Researcher: The target is DNA-directed RNA polymerase subunit Rpo8 from Acidilobus.

Target sequence: MVSLSLEVKDVQPSKLEGVKIARAEGQSETVTFDVIESIYTVNSGDKIEIVIDESKPNDLDSFEFCGHGYLAADESKGFTLLSLWGILFKFAPPLGLKADTKYYLCMRRVKG

Starting minibinder: MTKEEAMKELEKILDKELDEDGDVFIPKASPEEKAKIKEAIKKVAQQRFSNFLKEYGPDNAAFLKKNNPKILQAILAGEPVKKKQ

The predicted pose of the binder on its target:
Amino acid sequence: MVSLSLEVKDVQPSKLEGVKIARAEGQSETVTFDVIESIYTVNSGDKIEIVIDESKPNDLDSFEFCGHGYLAADESKGFTLLSLWGILFKFAPPLGLKADTKYYLCMRRVKG
Amino acid sequence: MTKEEAMKELEKILDKELDEDGDVFIPKASPEEKAKIKEAIKKVAQQRFSNFLKEYGPDNAAFLKKNNPKILQAILAGEPVKKKQ
Repeated sequence: MVSLSLEVKDVQPSKLEGVKIARAEGQSETVTFDVIESIYTVNSGDKIEIVIDESKPNDLDSFEFCGHGYLAADESKGFTLLSLWGILFKFAPPLGLKADTKYYLCMRRVKG
Repeated sequence: MTKEEAMKELEKILDKELDEDGDVFIPKASPEEKAKIKEAIKKVAQQRFSNFLKEYGPDNAAFLKKNNPKILQAILAGEPVKKKQ
């Protein structure tokens, strides 16, 4: 299980209709991810937690968004790219995830 | 195959295979919210797939008839995919 505590630093338009791209940073991590505006929103300054595991998290109902998908790129490229049916989460540095394993990713906003 | 045929095939796969409760979801969503979430995800996937077809041509979508979700998710991420494999 991977658990990341991050702060949203930037939210920008994308070429995809209805989608924005957020960038969040932790102590040593950067995550760039798709935000589907009709489902949820994030803003600069928001603090978030992202949990990644092969199993659903125990406290599932505390999360605001979840997906179940595969890595879409080899981590030797220097990042982890997780695809949740086309909703993309890109992590740097790589998380050390397995290429042929389906992962749950869940995200929630947290109080500071 | 044509672009139109490929997009129709994608929609059939998404309707059949995208699980409202386990693939992309909000844990506390109502049934009505689950349907809206699935439609929103389909629209994003359709846009990404349309971009793939524009770049590589619709003949590269033949794999869709084999219902290969791992390959589909890589295509939706914009990663290169070997033809028909």

Modeller: All structures and changes in binding here are predictions, not measurements.

Researcher: Binder R48, in helix 2, touches target L16, G86 and L88, forms a salt bridge with D34 and hydrogen-bonds to the G86 backbone. Does R48M improve complementarity?

Modeller: No, predicted binding worsens greatly, so the starting design remains our reference. Methionine still packs around target L16 and G86, but the salt bridge and hydrogen bond disappear and the binder shifts. Hydrophobic contact alone seems insufficient here.

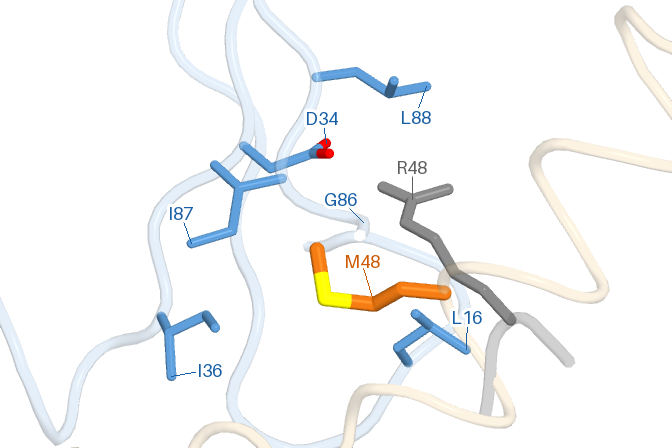
R48M, with the old side chain gray, the new one orange, and target residues including L16, D34 and G86 blue. Throughout, dashed lines are the polar contacts of just the one model drawn; a bond that most other predictions lack is treated as absent in the text.

Researcher: Binder A40 in helix 2 rests against target I39, and binder L72 in helix 4 against target W85. How do you rate A40L with L72V?

Modeller: Neutral, the prediction suggests, so neither is kept. Both residues retain their partners, and binder V44 adds contact with target I87. These positions may tolerate aliphatic side chains of different sizes.

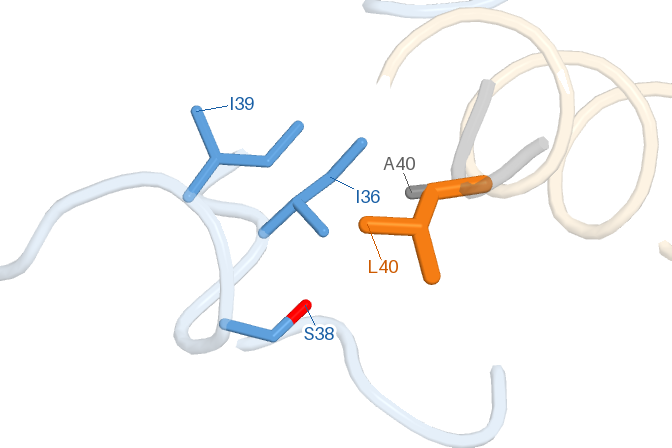
A40L beside target I36, S38 and I39.

Researcher: The binder's loop residue D23 has no stable contact with the target. How does D23P fare against the reference?

Modeller: It is predicted to fare much worse. Proline gains a backbone hydrogen bond with target H68 and touches target W85, while binder L18 loses W85. The contacts don't readily explain such a drop, though proline may constrain the loop unfavorably.

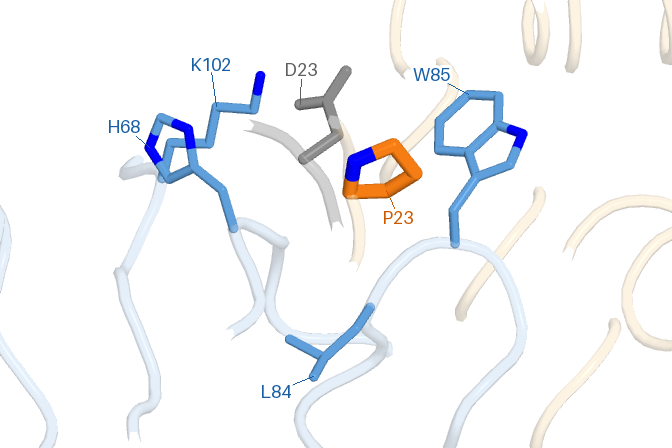
D23P near target H68, W85 and K102.

Researcher: In binder helix 4, L72 touches target W85, and A77 touches target L81 and L88. If I order the L72F, A77F mutant, should I expect better or worse binding?

Modeller: Worse; predicted binding drops. Binder F72 loses steady contact, F77 meets target W85 instead of alanine's partners, and binder Q73 loses its hydrogen bond to the W85 backbone. Together the rings may be too bulky for the helix to sit closely.

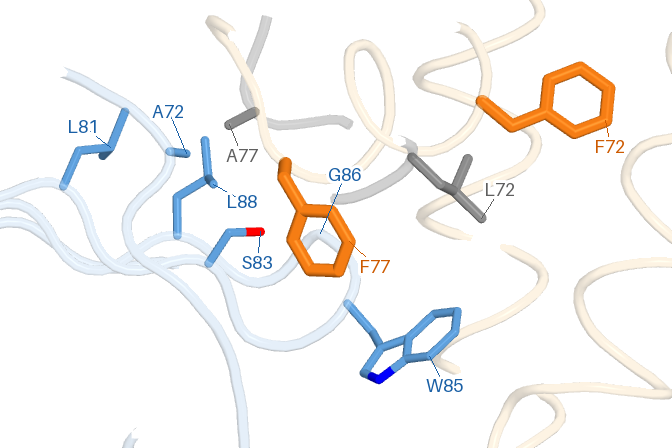
L72F and A77F with target L81, W85 and L88.

Researcher: Binder P27, in a loop, lies against target L60, F63 and C66. If the reference acquires P27K, which way does binding move?

Modeller: Downward, by prediction. Lysine leaves that patch for target E64, the binder repositions, and its K28 loses target D61. A compact, nonpolar ring probably suits this hydrophobic patch better than a flexible, charged chain.

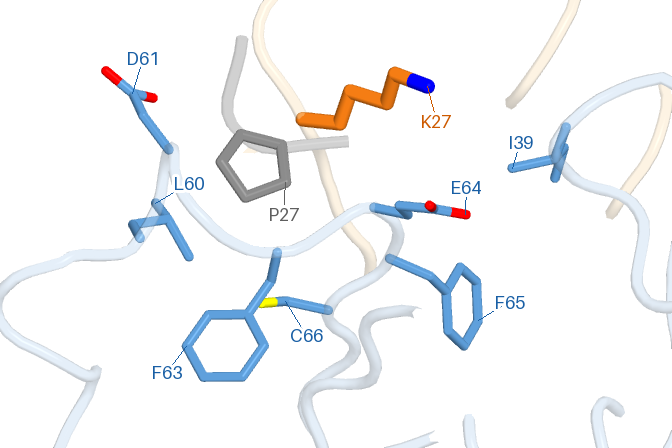
P27K among target L60, F63, E64 and C66.

Researcher: Back at binder D23, which lacks a steady partner, does D23N improve the fit?

Modeller: Yes, predicted binding improves, and this mutant becomes the reference. Asparagine pairs its backbone with target H68, touches W85 and hydrogen-bonds to K102, although binder L14 loses W85. Proline also reaches H68 and W85, so the advantage may lie in the K102 bond or a less constrained backbone.

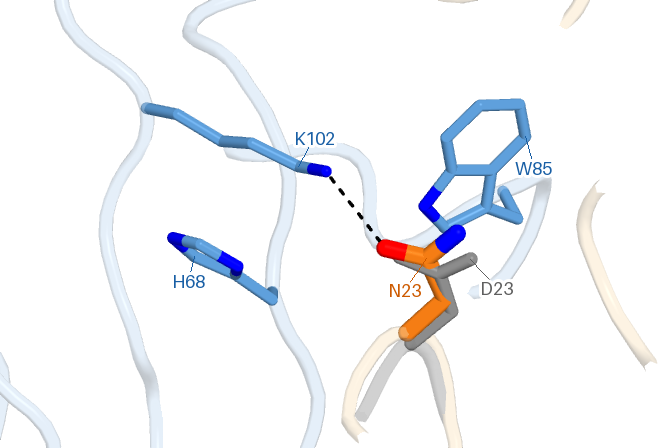
D23N alongside target H68, W85 and K102.

Researcher: Binder A40 touches target I39, while binder R48 bonds to target D34 and the G86 backbone. Rate A40V with R48H.

Modeller: Very harmful, according to the prediction. Valine keeps target I39, and histidine hydrogen-bonds to D34 and G86, but the salt bridge is gone. The binder shifts and its N23 loses target K102. I suspect the shorter, mostly neutral histidine, though the edits aren't separated.

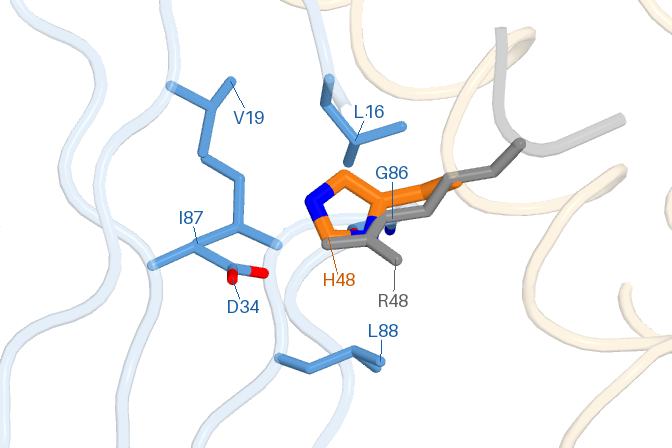
R48H with target L16, D34, G86 and L88.

Researcher: In the binder's loops, F25 touches target L60 and C66 and pairs with the C66 backbone, while E79 touches target A73 and forms a salt bridge with target K77. How does F25D with E79L fare?

Modeller: Far worse in the prediction. Binder D25 keeps the backbone bond but loses the packing, L79 has no lasting contact, and P27 comes away from target C66. Putting a charge by a hydrophobic patch is a plausible cost, but either edit could contribute.

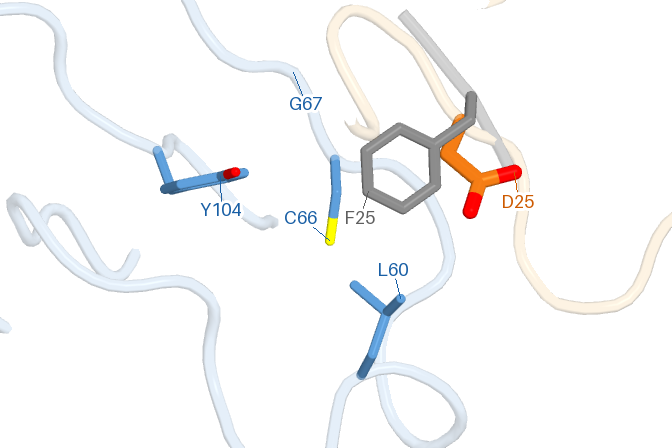
F25D near target L60, C66 and Y104.

Researcher: The binder's I26, in a loop, and I41, in helix 2, both touch target I39, and I41 also meets target I87. Would an I26V, I41V mutant be a better or worse one to order?

Modeller: Better; predicted binding improves, and both edits join the reference. Binder V26 now meets target E64, V41 keeps only target I87, and F25 gains target Y104. Smaller side chains may let the loop settle more comfortably, though neither edit can take the credit alone.

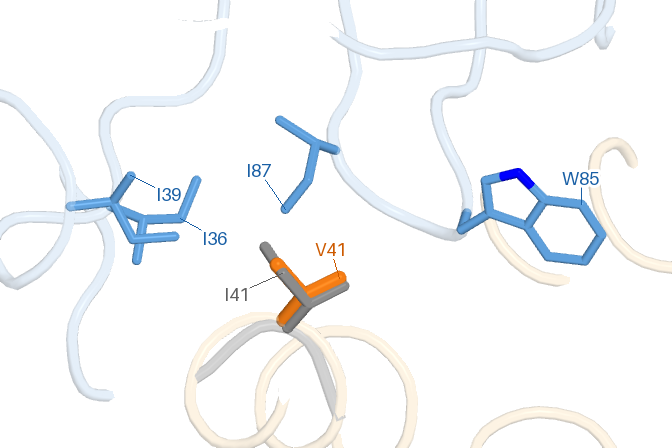
I41V beside target I36, I39, W85 and I87.

Researcher: Binder K70, in helix 4, touches target Y70, bonds to the A99 backbone and forms a salt bridge with D100. Binder E79 touches target A73 and L81 and pairs with K77. Where does binding go with K70E and E79L?

Modeller: Upward, in the prediction, and both edits are carried forward. Binder E70 packs against target Y70 and D100 and hydrogen-bonds to the D100 backbone, while binder L79 touches target A73. The salt bridges vanish and like charges now sit close together, so the contacts don't explain the gain.

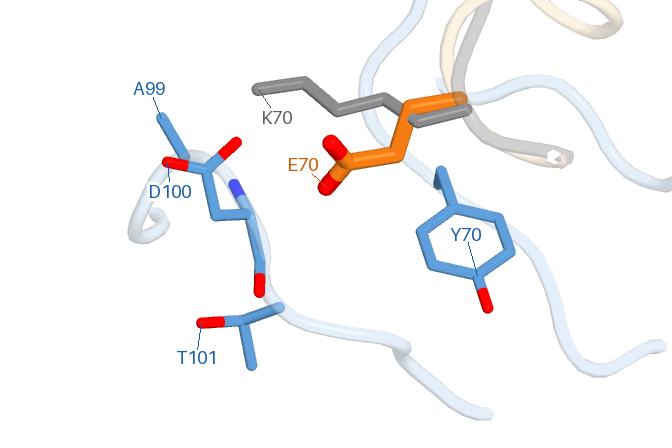
K70E with target Y70, A99 and D100.

Researcher: Binder N23 engages the target's H68 backbone, W85 and K102. Does N23K improve complementarity?

Modeller: No, modelled binding falls sharply. Lysine keeps target H68 and W85 but loses the hydrogen bond to K102, whose positive charge may repel it. As with proline, reaching H68 and W85 appears insufficient.

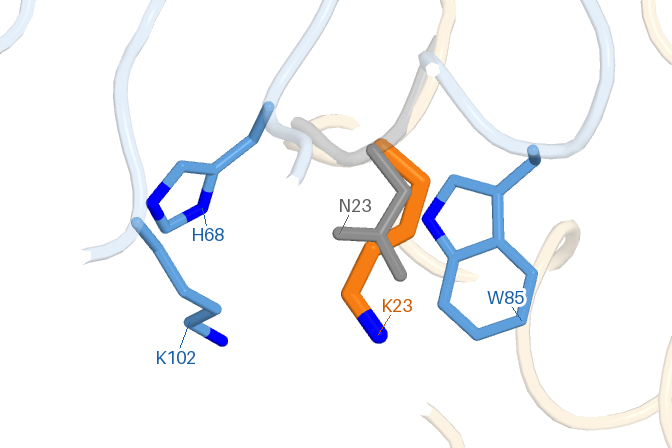
N23K near target H68, W85 and K102.

Researcher: The binder's E17, in helix 1, touches target W85. Its Q73, in helix 4, lies against target Y70, S83 and W85, hydrogen-bonding to S83 and the W85 backbone. How do you rate E17F with Q73Y?

Modeller: Strongly harmful, by prediction. Binder F17 still touches target W85, but Y73 makes no stable contact, and binder P69 and E70 lose target Y70. Tyrosine probably cannot reproduce glutamine's bonding geometry, although E17F may share the blame.

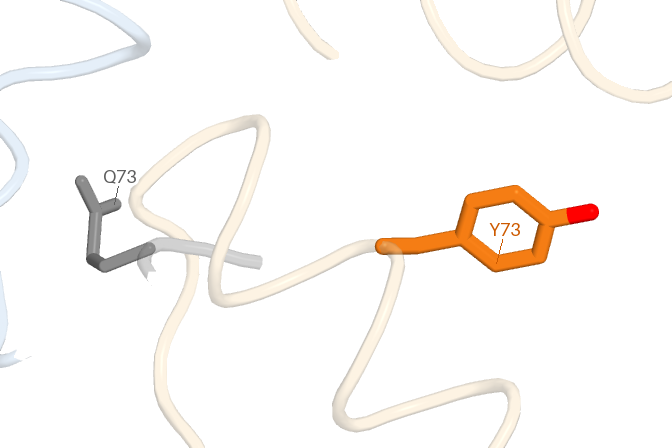
Q73Y, with the old binder overlaid on the new pose and no target residue near enough to draw.

Researcher: Binder L18, in helix 1, touches target W85, and binder R48 contacts target L16, D34, G86 and L88. How does L18E with R48K compare with the reference?

Modeller: It is predicted to do much worse. Binder E18 loses target W85. Lysine preserves the bonds to target D34 and G86 but gives up L88, and binder Q47 stops packing against target E17, as with M48 and H48. Arginine's shape may matter beyond its charge, though losing the leucine could also account for the drop.

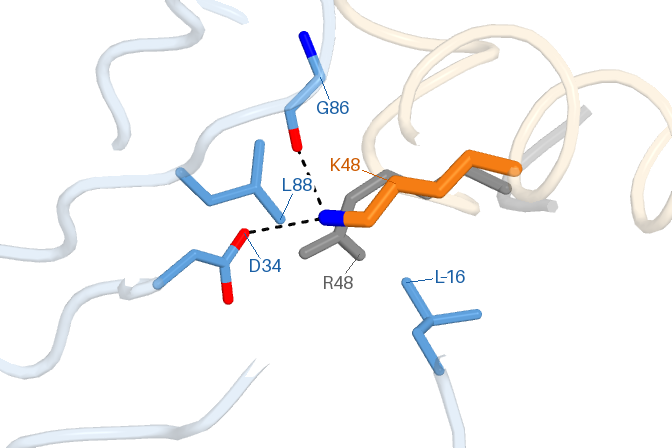
R48K among target L16, D34, G86 and L88.

Researcher: Binder E70 touches target Y70 and sits against the similarly charged D100. I'm considering ordering E70R. Does it bind better or worse?

Modeller: Neither; predicted binding is about the same, so E70 stays. Arginine keeps the packing and forms a salt bridge with target D100. Opposite charges doing equally well suggests that charge pairing here adds little overall.

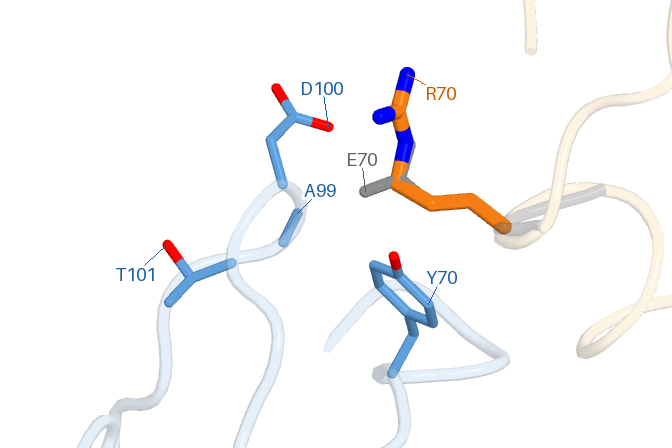
E70R beside target Y70, A99 and D100.

Researcher: Binder N23 bonds to target H68 and K102, while N67, in another binder loop, has no regular partner. Suppose the reference acquires N23D and N67K. Which way does binding move?

Modeller: The prediction points downward. Binder D23 keeps target H68, hydrogen-bonds to W85 and forms a salt bridge with K102, while binder K67 remains unengaged. These contacts don't explain the loss. Stripping water from aspartate may be costly, consistent with the earlier D23N result, but N67K could also matter.

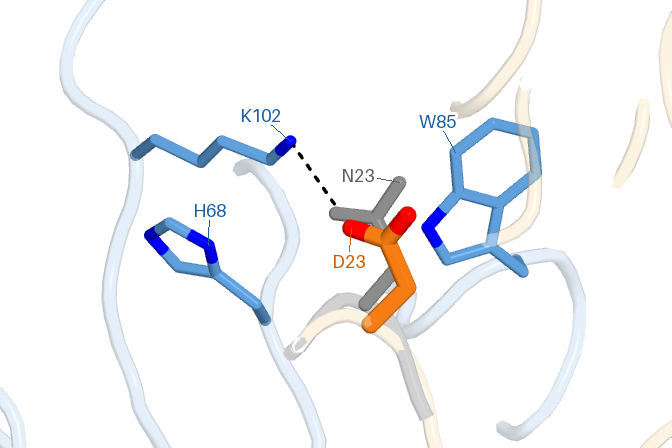
N23D with target H68, W85 and K102.

Researcher: The binder's loop residue G22 only grazes target G67, H68 and Y104. Does G22T improve the fit?

Modeller: No, computed binding is essentially unchanged, and glycine stays. Threonine touches target K56 and makes a backbone hydrogen bond with H68. Any benefit may be offset by losing glycine's conformational freedom.

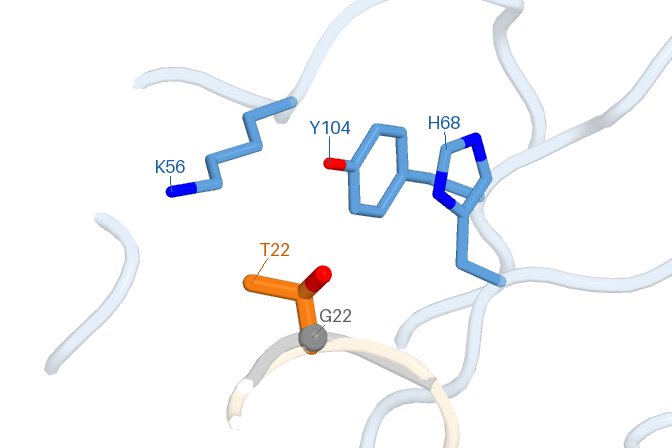
G22T near target K56, H68 and Y104.

Researcher: Binder V24, in that loop, nestles against target F65, L84 and W85, and binder I37, in helix 2, touches target I39. Rate V24L with I37Y.

Modeller: Expected to be very harmful. Leucine moves to target K56, L60, C66 and Y104, while tyrosine keeps I39 and adds S38. Binder N23 loses its hold on target H68, W85 and K102. The added bulk of either edit may pull the loop out of register.

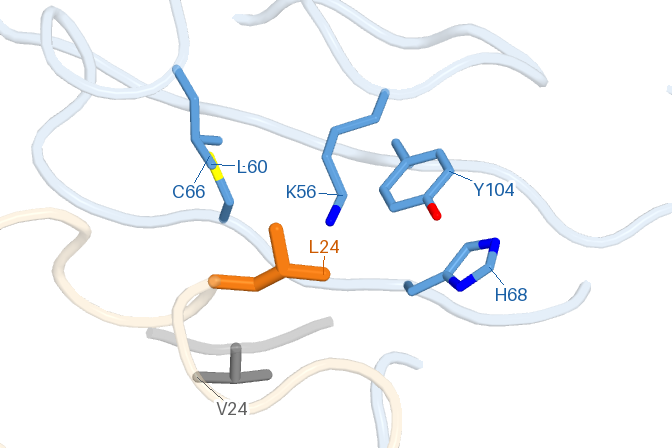
V24L with target K56, L60, C66 and Y104, the old binder overlaid on the new pose.

Researcher: Binder E70 lies against target Y70 and D100, and binder Q73 hydrogen-bonds to target S83 and W85. How does E70W with Q73W fare?

Modeller: Much worse, as modelled. Binder W70 finds no stable partner, W73 merely touches target W85, and binder L72 and L76 lose W85. The large rings probably disrupt how helix 4 sits, though their separate effects are unknown.

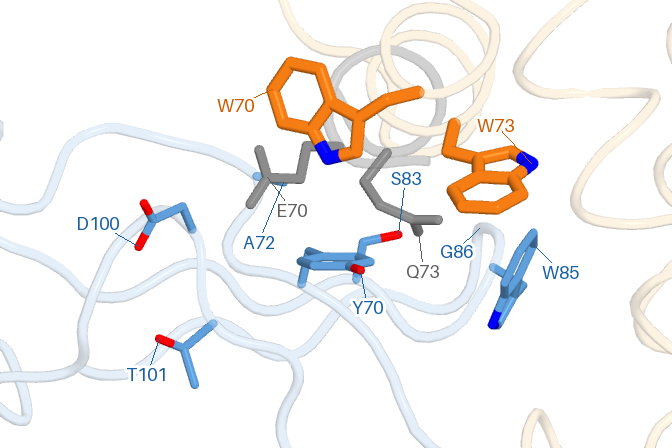
E70W and Q73W among target Y70, S83, W85 and D100.

Researcher: Which design comes out best overall?

Modeller: The reference carrying D23N, I26V, I41V, K70E and E79L. It is predicted to bind far better than the start, with a confidently modelled interface.

Final sequence: MTKEEAMKELEKILDKELDEDGNVFVPKASPEEKAKIKEAVKKVAQQRFSNFLKEYGPDNAAFLKKNNPEILQAILAGLPVKKKQ

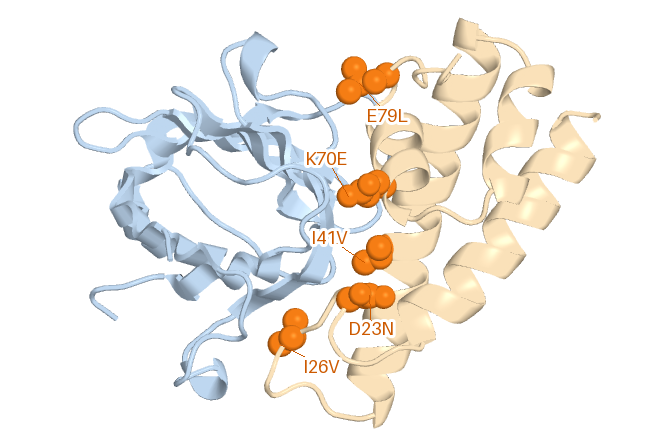
The whole final complex, with the target pale blue, the binder pale orange and side chains that differ from the start as orange spheres.

Researcher: What does this target want from a binder?

Modeller: The predictions favor a binder loop that pairs with the backbone of target H68 and C66. It does best with neutral asparagine at 23 reaching target K102, followed by nonpolar V24, F25 and P27. Valines at binder 26 and 41 are favored as a pair.

In helix 2, they favor arginine at 48, combining a salt bridge to target D34, a bond to the G86 backbone and packing against L16 and L88. In helix 4, they favor glutamine at 73 for target S83 and W85. Binder leucines 18, 72 and 76 also surround that tryptophan. Evidence for these leucines, Q73, V24 and F25 rests on contacts or combined edits.

Binder position 70 accepts either charge, and E70 with L79 is favored over the original salt-bridging pair. The predictions argue against replacing R48, putting proline or lysine at 23, charging the loop's hydrophobic positions, or crowding helix 4 with aromatic rings.